# Substitutions in an antibody Fv against a Bradymonadales polyhydroxyalkanoic acid system protein

The target was a polyhydroxyalkanoic acid system protein from Bradymonadales, or possibly one domain of it. Its site combined a hydrophobic patch, formed by helix and loop residues, with a polar edge bearing lysines.

Target sequence: MSDISIKRPHGMNTEEAKAKVHGIVADIEGEFPSLVNNISWNDDKSHAKVKGKGFTGQFQVTDSDVMIDIDLSLFARPFKGKVEERIVSRMSEYFG

Starting Fv: VH: QITLKESGPTLVKPTQTLTLTCTVSGFSLTDTLIHWIRQPPGKALEWLGVIYNPRFIVYNAAFMSRLTITKDNSKNQVVLTMNNMDPVDTATYYCARLRFEYLDLDYWGQGTLVTVSS VL: DIQMTQSPSSLSASVGDRVTITCKASQDIEDNLAWYQQKPGKAPKLLIYRATKRHTGVPDRFSGSGYGTDFTFTISSLQPEDIATYFCQQMGKAPWTFGQGTKLEIK

In silico complex, binder last:
Amino acid sequence: MSDISIKRPHGMNTEEAKAKVHGIVADIEGEFPSLVNNISWNDDKSHAKVKGKGFTGQFQVTDSDVMIDIDLSLFARPFKGKVEERIVSRMSEYFG
Amino acid sequence: QITLKESGPTLVKPTQTLTLTCTVSGFSLTDTLIHWIRQPPGKALEWLGVIYNPRFIVYNAAFMSRLTITKDNSKNQVVLTMNNMDPVDTATYYCARLRFEYLDLDYWGQGTLVTVSS
Amino acid sequence: DIQMTQSPSSLSASVGDRVTITCKASQDIEDNLAWYQQKPGKAPKLLIYRATKRHTGVPDRFSGSGYGTDFTFTISSLQPEDIATYFCQQMGKAPWTFGQGTKLEIK
């Protein structure tokens, strides 16, 4: 069970939704360059695994939904509220 | 500038309670974790515990029955209390900060030597 | 608990020498390893974080490498002011644990 789990319908075609999720992942990498180690995309770019110091994350796009799951290490958990707020804010910017 | 400073008694008798205060400046205590670490003479450093807020405090299991860590953001202070001191607890005690951007102990206090002797 | 085995425990070298210190973790810690310099009577000073990254203001002669369980700290050209004890620390799993240290002396 992830520390942060967000599922949201996107209401658009799947390729448009993928482009928006790519933007969100890139924004997160740009904000926390000292923490993000690796971003791994699957072949059709519908699933990203993000690994970093203190966390791991998965960003998934289906035909109907965007799903985000974040696990935090013990010493990163106090920042859960900040991380979740930031992700929700990015989701609102990209998906409304 | 960023500083952390440990203060408290330098000599404690066995069975007594040790209270050390870490006073910080140059950064917001509210959004940081403060760790306590000690170094017995000639030995490796030992991690004691960490506080973020009253709902997030983690102690090293080896010490948890004797430790209390509290944080007062308005005073820029974190307090370590360690009960039932013993000569083996003689060490230099440090506080150190952890912030989100690094998740590493980037600034340490100078340390305070606490001697426990009868 | 994850044990950190550091070697050598002491080392004597000349100014200008390349110095290498190793740490081995008892479990995979990925890159969650830091290196510290501690001079007598002073607190540890962070040199390297995430196994390879130099902390702000740390001279280029200090470097780190490794991933998983085997880590190396290097001083490329030893300077007189580098006399200190050097420690590794793992941050992969609580409780955080430290290597026993390497005391570095000048010949």

Residues are numbered sequentially along each chain, and those labelled heavy-chain or light-chain belong to the antibody. At the start, the heavy chain covered target Leu74, Phe75, Pro78 and Phe79, while the light chain also reached Phe75 and faced Ser34, Asn37, Lys51 and Lys53. All structures and binding outcomes here were predicted by computer rather than measured. Each mutant was made from, and compared with, the best design so far, called the baseline.

1. Heavy-chain Leu33Met changed a CDR-H1 leucine that rested against target Phe75, Pro78 and Phe79. It was predicted to be neutral, and the baseline was kept. Methionine held the same contacts, and heavy-chain Tyr52 now reached target Phe79. A flexible hydrophobic side chain of similar size apparently served equally well.

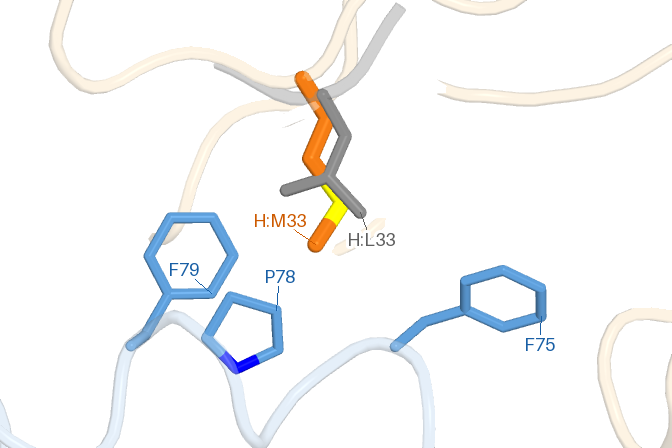
Heavy-chain Leu33Met beside target Phe75, Pro78 and Phe79, with the old side chain gray, the new one orange and target residues blue. In every panel, a dashed line is a polar contact in that particular model; the description keeps to bonds found in a majority of the models.

2. Heavy-chain Glu101Ser replaced a CDR-H3 glutamate that only grazed target Ser34 and Leu35. The result was a large predicted loss, and the complex could not be modelled reliably. Such sparse contacts did not explain it, though the glutamate may have supported the loop's shape or offered useful negative charge.

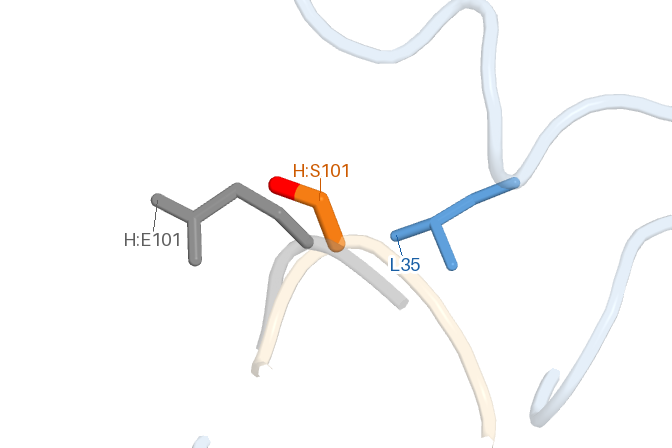
Heavy-chain Glu101Ser, overlaid on the baseline pose near target Leu35.

3. Heavy-chain Val50Ile enlarged a CDR-H2 residue lying against target Phe75. It was predicted to be deleterious, with no dependable binding geometry. Since isoleucine is only one carbon larger, space beside the target's ring was probably tight.

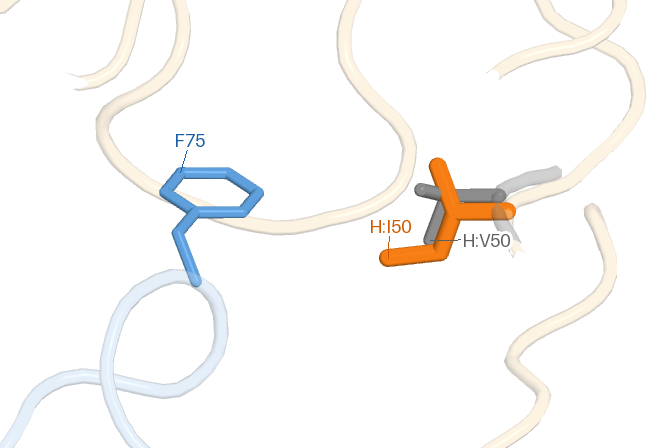
Heavy-chain Val50Ile next to target Phe75.

4. Heavy-chain Phe100Ile was paired with light-chain Glu30Asp. The CDR-H3 phenylalanine had touched target Phe32, Phe79 and Val83, and the CDR-L1 glutamate had formed a salt bridge with target Lys51. The pair gave a predicted loss and an uncertain structure. Isoleucine may have fitted the patch poorly, or the shorter aspartate may have fallen short of the lysine.

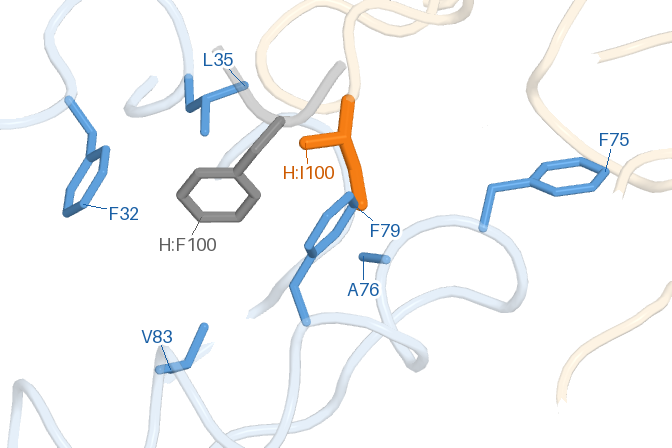
Heavy-chain Phe100Ile, overlaid on the baseline pose near target Phe32, Phe79 and Val83.

5. Heavy-chain Phe100Leu, on its own, replaced the same ring beside target Phe32, Phe79 and Val83. This too was predicted to be deleterious, and no reliable pose emerged. In this background, the smaller leucine perhaps filled the space less well.

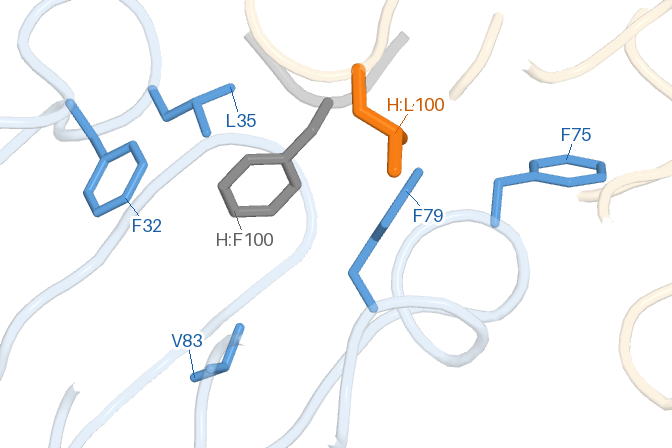
Heavy-chain Phe100Leu, superimposed on the baseline pose with target Phe32, Phe79 and Val83.

6. Heavy-chain Leu33Val and Val50Lys altered two residues touching target Phe75, the leucine also meeting Pro78 and Phe79. A large predicted loss followed, leaving the new contacts unknown. Burying a lysine's charge among hydrophobic groups was a plausible cause, although the shorter valine could have contributed.

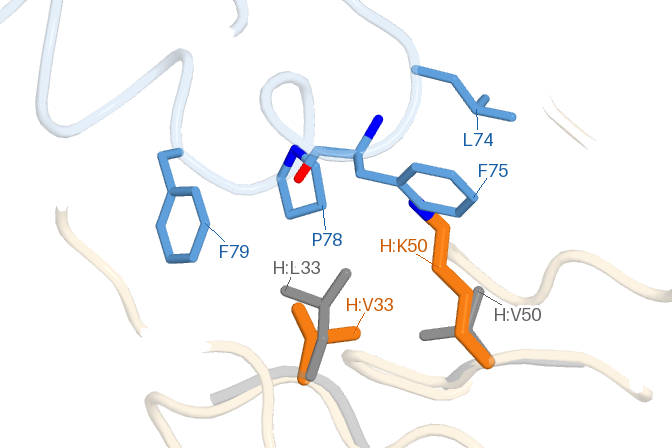
Heavy-chain Leu33Val and Val50Lys, overlaid on the baseline pose near target Phe75, Pro78 and Phe79.

7. Heavy-chain Leu103Lys changed a CDR-H3 leucine nestled among target Leu35, Lys53 and Phe79. The mutant showed a predicted loss and could not be placed with confidence. A positive charge probably suited neither the hydrophobic neighbours nor the target's own lysine.

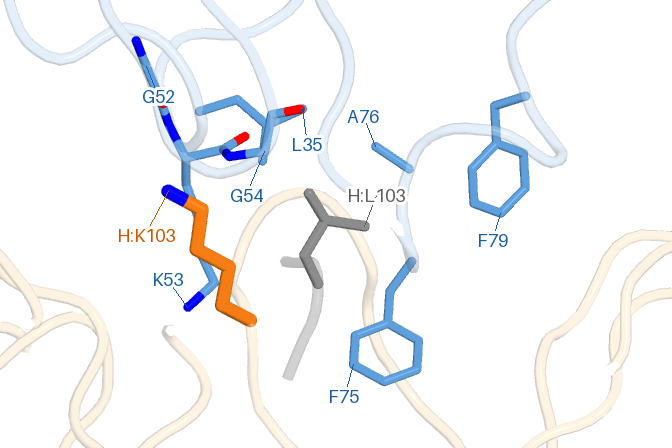
Heavy-chain Leu103Lys, laid onto the baseline pose among target Leu35, Lys53 and Phe79.

8. Light-chain Met91Asp replaced a CDR-L3 methionine in marginal contact with target Lys53. It was predicted to be beneficial and became the baseline. The aspartate formed a salt bridge with that lysine, which heavy-chain Asp104 also engaged. Light-chain Arg50 gained a hydrogen bond to the backbone of target Leu35, while heavy-chain Leu33 lost contact with target Phe75. The added charge pairing was the likely source of the gain.

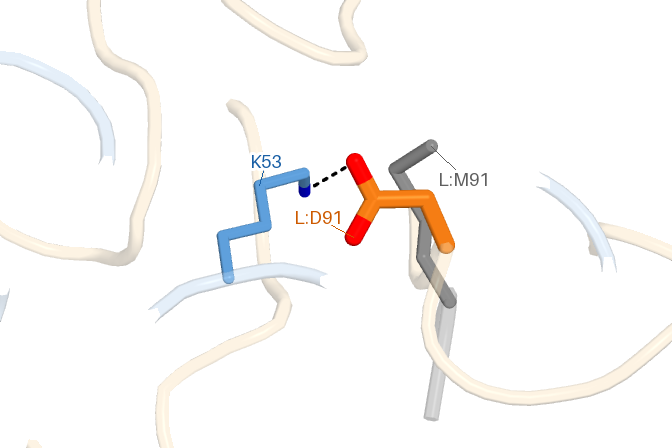
Light-chain Met91Asp beside target Lys53.

9. Heavy-chain Phe100Leu was combined with light-chain Trp96Pro. The phenylalanine had contacted target Phe32, Phe79 and Val83, and the CDR-L3 tryptophan had lain against target Phe75. Together they gave a predicted gain, and both were carried forward. Each new residue kept its predecessor's partners. Heavy-chain Asp31 gained a salt bridge to target Lys82, heavy-chain Leu103 reached target Ala76, and target Phe75 regained heavy-chain Leu33 while losing light-chain Ala94. The interface may have resettled around the smaller side chains. Since Phe100Leu alone had been deleterious in mutant 5, its effect may have been altered or outweighed by the proline, by light-chain Asp91, or by both.

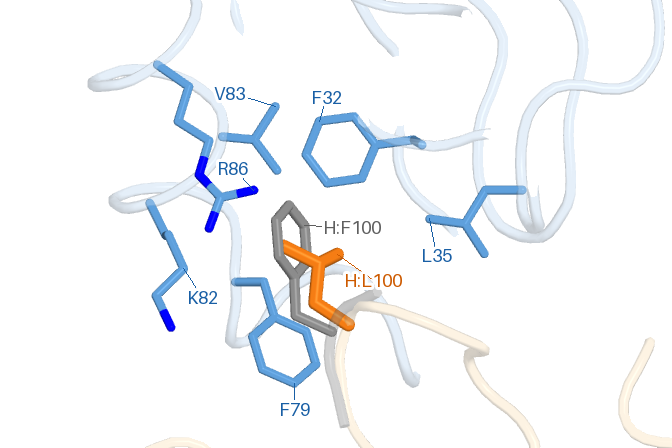
Heavy-chain Phe100Leu with target Phe32, Phe79, Lys82 and Val83.

10. Heavy-chain Leu103Val came with light-chain Arg50Lys. The leucine had touched target Leu35, Lys53, Ala76 and Phe79. The CDR-L2 arginine had hydrogen-bonded to target Asn37 and the backbone of Ser34, Leu35 and Val36, and had leaned on Lys53. The predicted loss was large, with no trustworthy pose. Lysine keeps the charge but probably could not reproduce arginine's spread of hydrogen bonds, and valine may have left a gap.

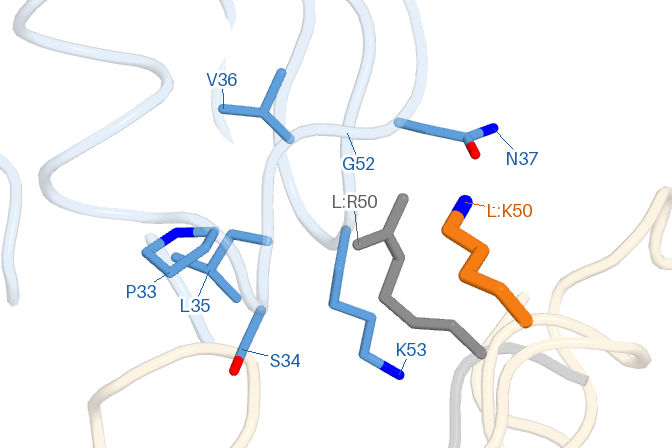
Light-chain Arg50Lys, overlaid on the baseline pose near target Ser34, Leu35, Val36, Asn37 and Lys53.

11. Heavy-chain Leu33Trp put an aromatic side chain where leucine had met target Phe75, Pro78 and Phe79. It was predicted to be strongly deleterious, and the structure was uncertain. Given that methionine had been tolerated, tryptophan was probably too bulky and rigid for this space.

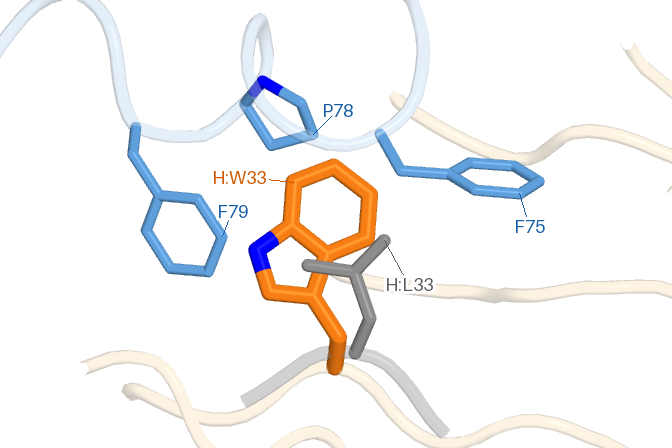
Heavy-chain Leu33Trp, superimposed on the baseline pose with target Phe75, Pro78 and Phe79.

12. Heavy-chain Phe56Trp enlarged a CDR-H2 ring that lay on target Leu74 and Pro78. Predicted binding was essentially unchanged, so phenylalanine stayed. Tryptophan kept those contacts and added target Phe75. The position seemed to have room for a larger ring without benefiting from it.

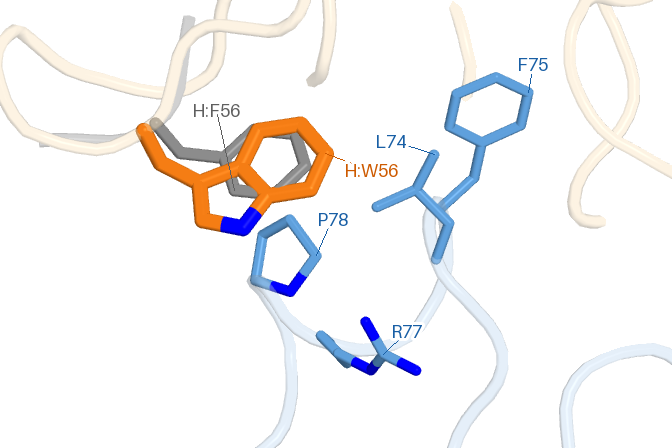
Heavy-chain Phe56Trp beside target Leu74, Phe75 and Pro78.

13. Heavy-chain His35Ile and Asp104Tyr replaced a CDR-H1 histidine touching target Phe75 and the CDR-H3 aspartate paired with target Lys53. They produced a large predicted loss and no reliable model of the complex. Removing the salt bridge and reshaping the pocket around Phe75 could each have been responsible.

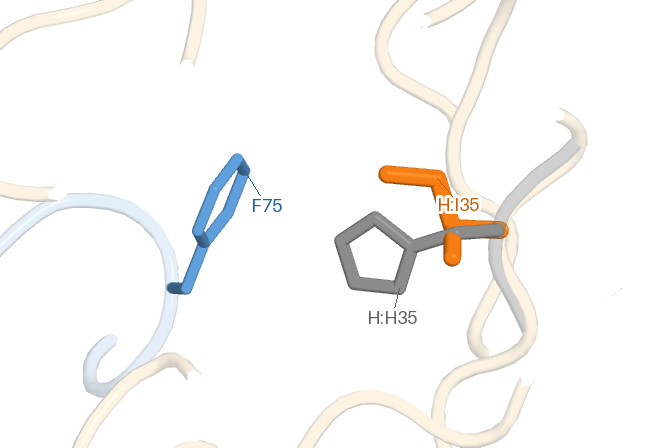
Heavy-chain His35Ile, laid onto the baseline pose next to target Phe75.

14. Heavy-chain Asp104Ile and light-chain Arg50Asp changed that same partner of target Lys53 and the arginine bonded along target Ser34 to Asn37. The combination was predicted to be deleterious. Isoleucine scarcely reached Lys53, while the new aspartate formed a salt bridge with it but made none of the arginine's hydrogen bonds. Heavy-chain Leu100 lost target Phe32, and light-chain Tyr49 lost target Ser34. The replacement salt bridge apparently could not make up for all this.

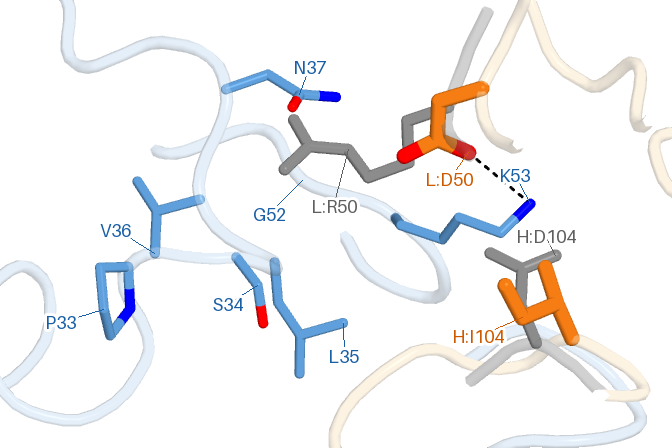
Light-chain Arg50Asp and heavy-chain Asp104Ile with target Ser34, Asn37 and Lys53.

15. Heavy-chain Leu103Val was joined by light-chain Arg50Glu. The leucine had sat among target Leu35, Lys53, Ala76 and Phe79, and the arginine along target Ser34 to Asn37. This mutant was predicted to be strongly deleterious, and its contacts could not be assigned. Glutamate cannot donate hydrogen bonds as arginine does, which may have mattered, but the valine shared with mutant 10 was also a possible cause.

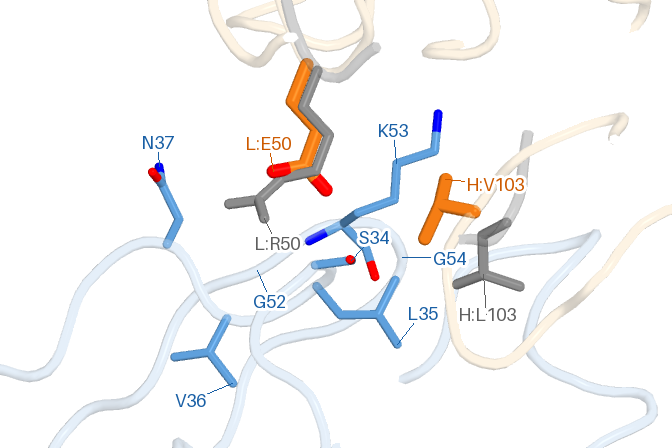
Heavy-chain Leu103Val and light-chain Arg50Glu, overlaid on the baseline pose near target Ser34, Leu35, Asn37 and Lys53.

16. Heavy-chain Arg99Thr replaced a CDR-H3 arginine that only brushed target Phe79. It brought a large predicted gain and became the baseline. Threonine touched Phe79 just as lightly. Heavy-chain Val58 lost contact with target Leu74, and light-chain Tyr49 and Arg50 lost hydrogen bonds to target Ser34 and Val36, respectively. The contacts therefore did not explain the gain. Removing a positive charge near a lysine-bearing site may have helped, or threonine may have steadied the loop.

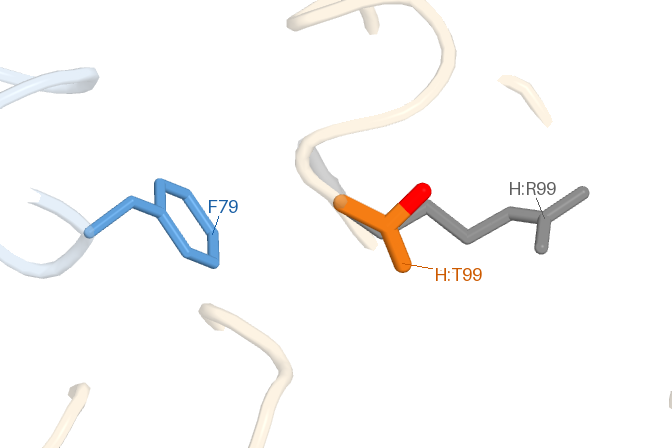
Heavy-chain Arg99Thr near target Phe79.

17. Heavy-chain Tyr52Ala and Leu98Trp changed a CDR-H2 tyrosine resting on target Pro78 and a CDR-H3 leucine against target Phe75. The outcome was a large predicted loss. Alanine still touched Pro78, tryptophan reached Ala76 and Phe79 as well as Phe75, and light-chain Arg50 gained packing against target Ser34. However, heavy-chain Leu100, Tyr102 and Leu103 lost target Phe32, Ser34 and Ala76, respectively. The tryptophan may have displaced CDR-H3, and alanine probably covered less of the proline.

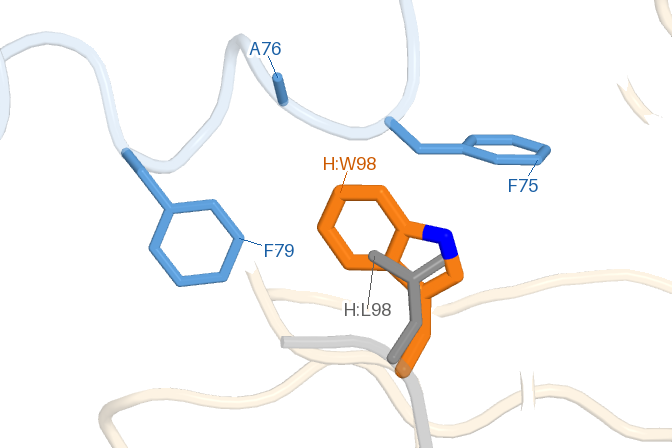
Heavy-chain Leu98Trp among target Phe75, Ala76 and Phe79.

The best design overall was mutant 16, which carried heavy-chain Arg99Thr and Phe100Leu with light-chain Met91Asp and Trp96Pro. It showed a large predicted gain over the start, and its interface was modelled with confidence.

Final Fv: VH: QITLKESGPTLVKPTQTLTLTCTVSGFSLTDTLIHWIRQPPGKALEWLGVIYNPRFIVYNAAFMSRLTITKDNSKNQVVLTMNNMDPVDTATYYCARLTLEYLDLDYWGQGTLVTVSS VL: DIQMTQSPSSLSASVGDRVTITCKASQDIEDNLAWYQQKPGKAPKLLIYRATKRHTGVPDRFSGSGYGTDFTFTISSLQPEDIATYFCQQDGKAPPTFGQGTKLEIK

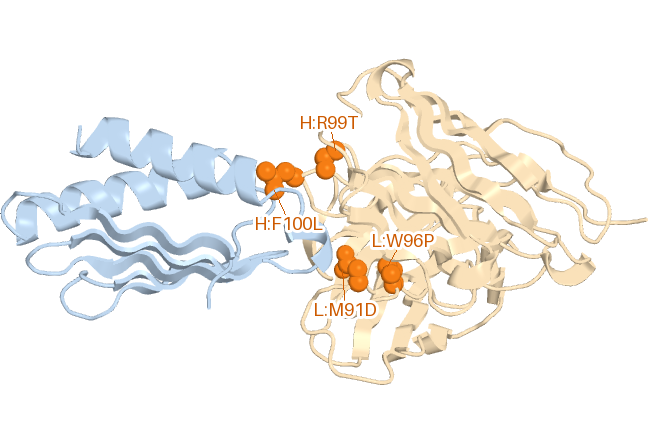
The whole final complex, with the target pale blue, the antibody pale orange and side chains that differ from the start as orange spheres.

The predictions favored a close hydrophobic fit around target Phe75, Pro78 and Phe79. Heavy-chain Leu33, His35, Trp47, Val50 and Leu98 surrounded Phe75 together with light-chain Pro96. The rings of heavy-chain Tyr52 and Phe56 covered Pro78, and heavy-chain Leu100 and Leu103 met Phe79. Heavy-chain position 33 suited a medium hydrophobic residue, 50 preferred valine to isoleucine, and 56 accepted either ring tried. Leucine at heavy-chain 100 was favored only in the company of light-chain Pro96 and Asp91.

At the polar edge, the predictions favored acids facing the target's lysines: light-chain Asp91 and heavy-chain Asp104 at Lys53, light-chain Glu30 at Lys51, and heavy-chain Asp31 at Lys82. They also favored keeping light-chain Arg50 as a hydrogen-bond donor to target Ser34 and Asn37, although it was never changed alone. In CDR-H3, heavy-chain Thr99 and Glu101 were preferred despite making little contact. The changes to avoid, by these predictions, were lysine in the hydrophobic patch, tryptophan at heavy-chain 33 and possibly 98, and removal of the acids in CDR-H3.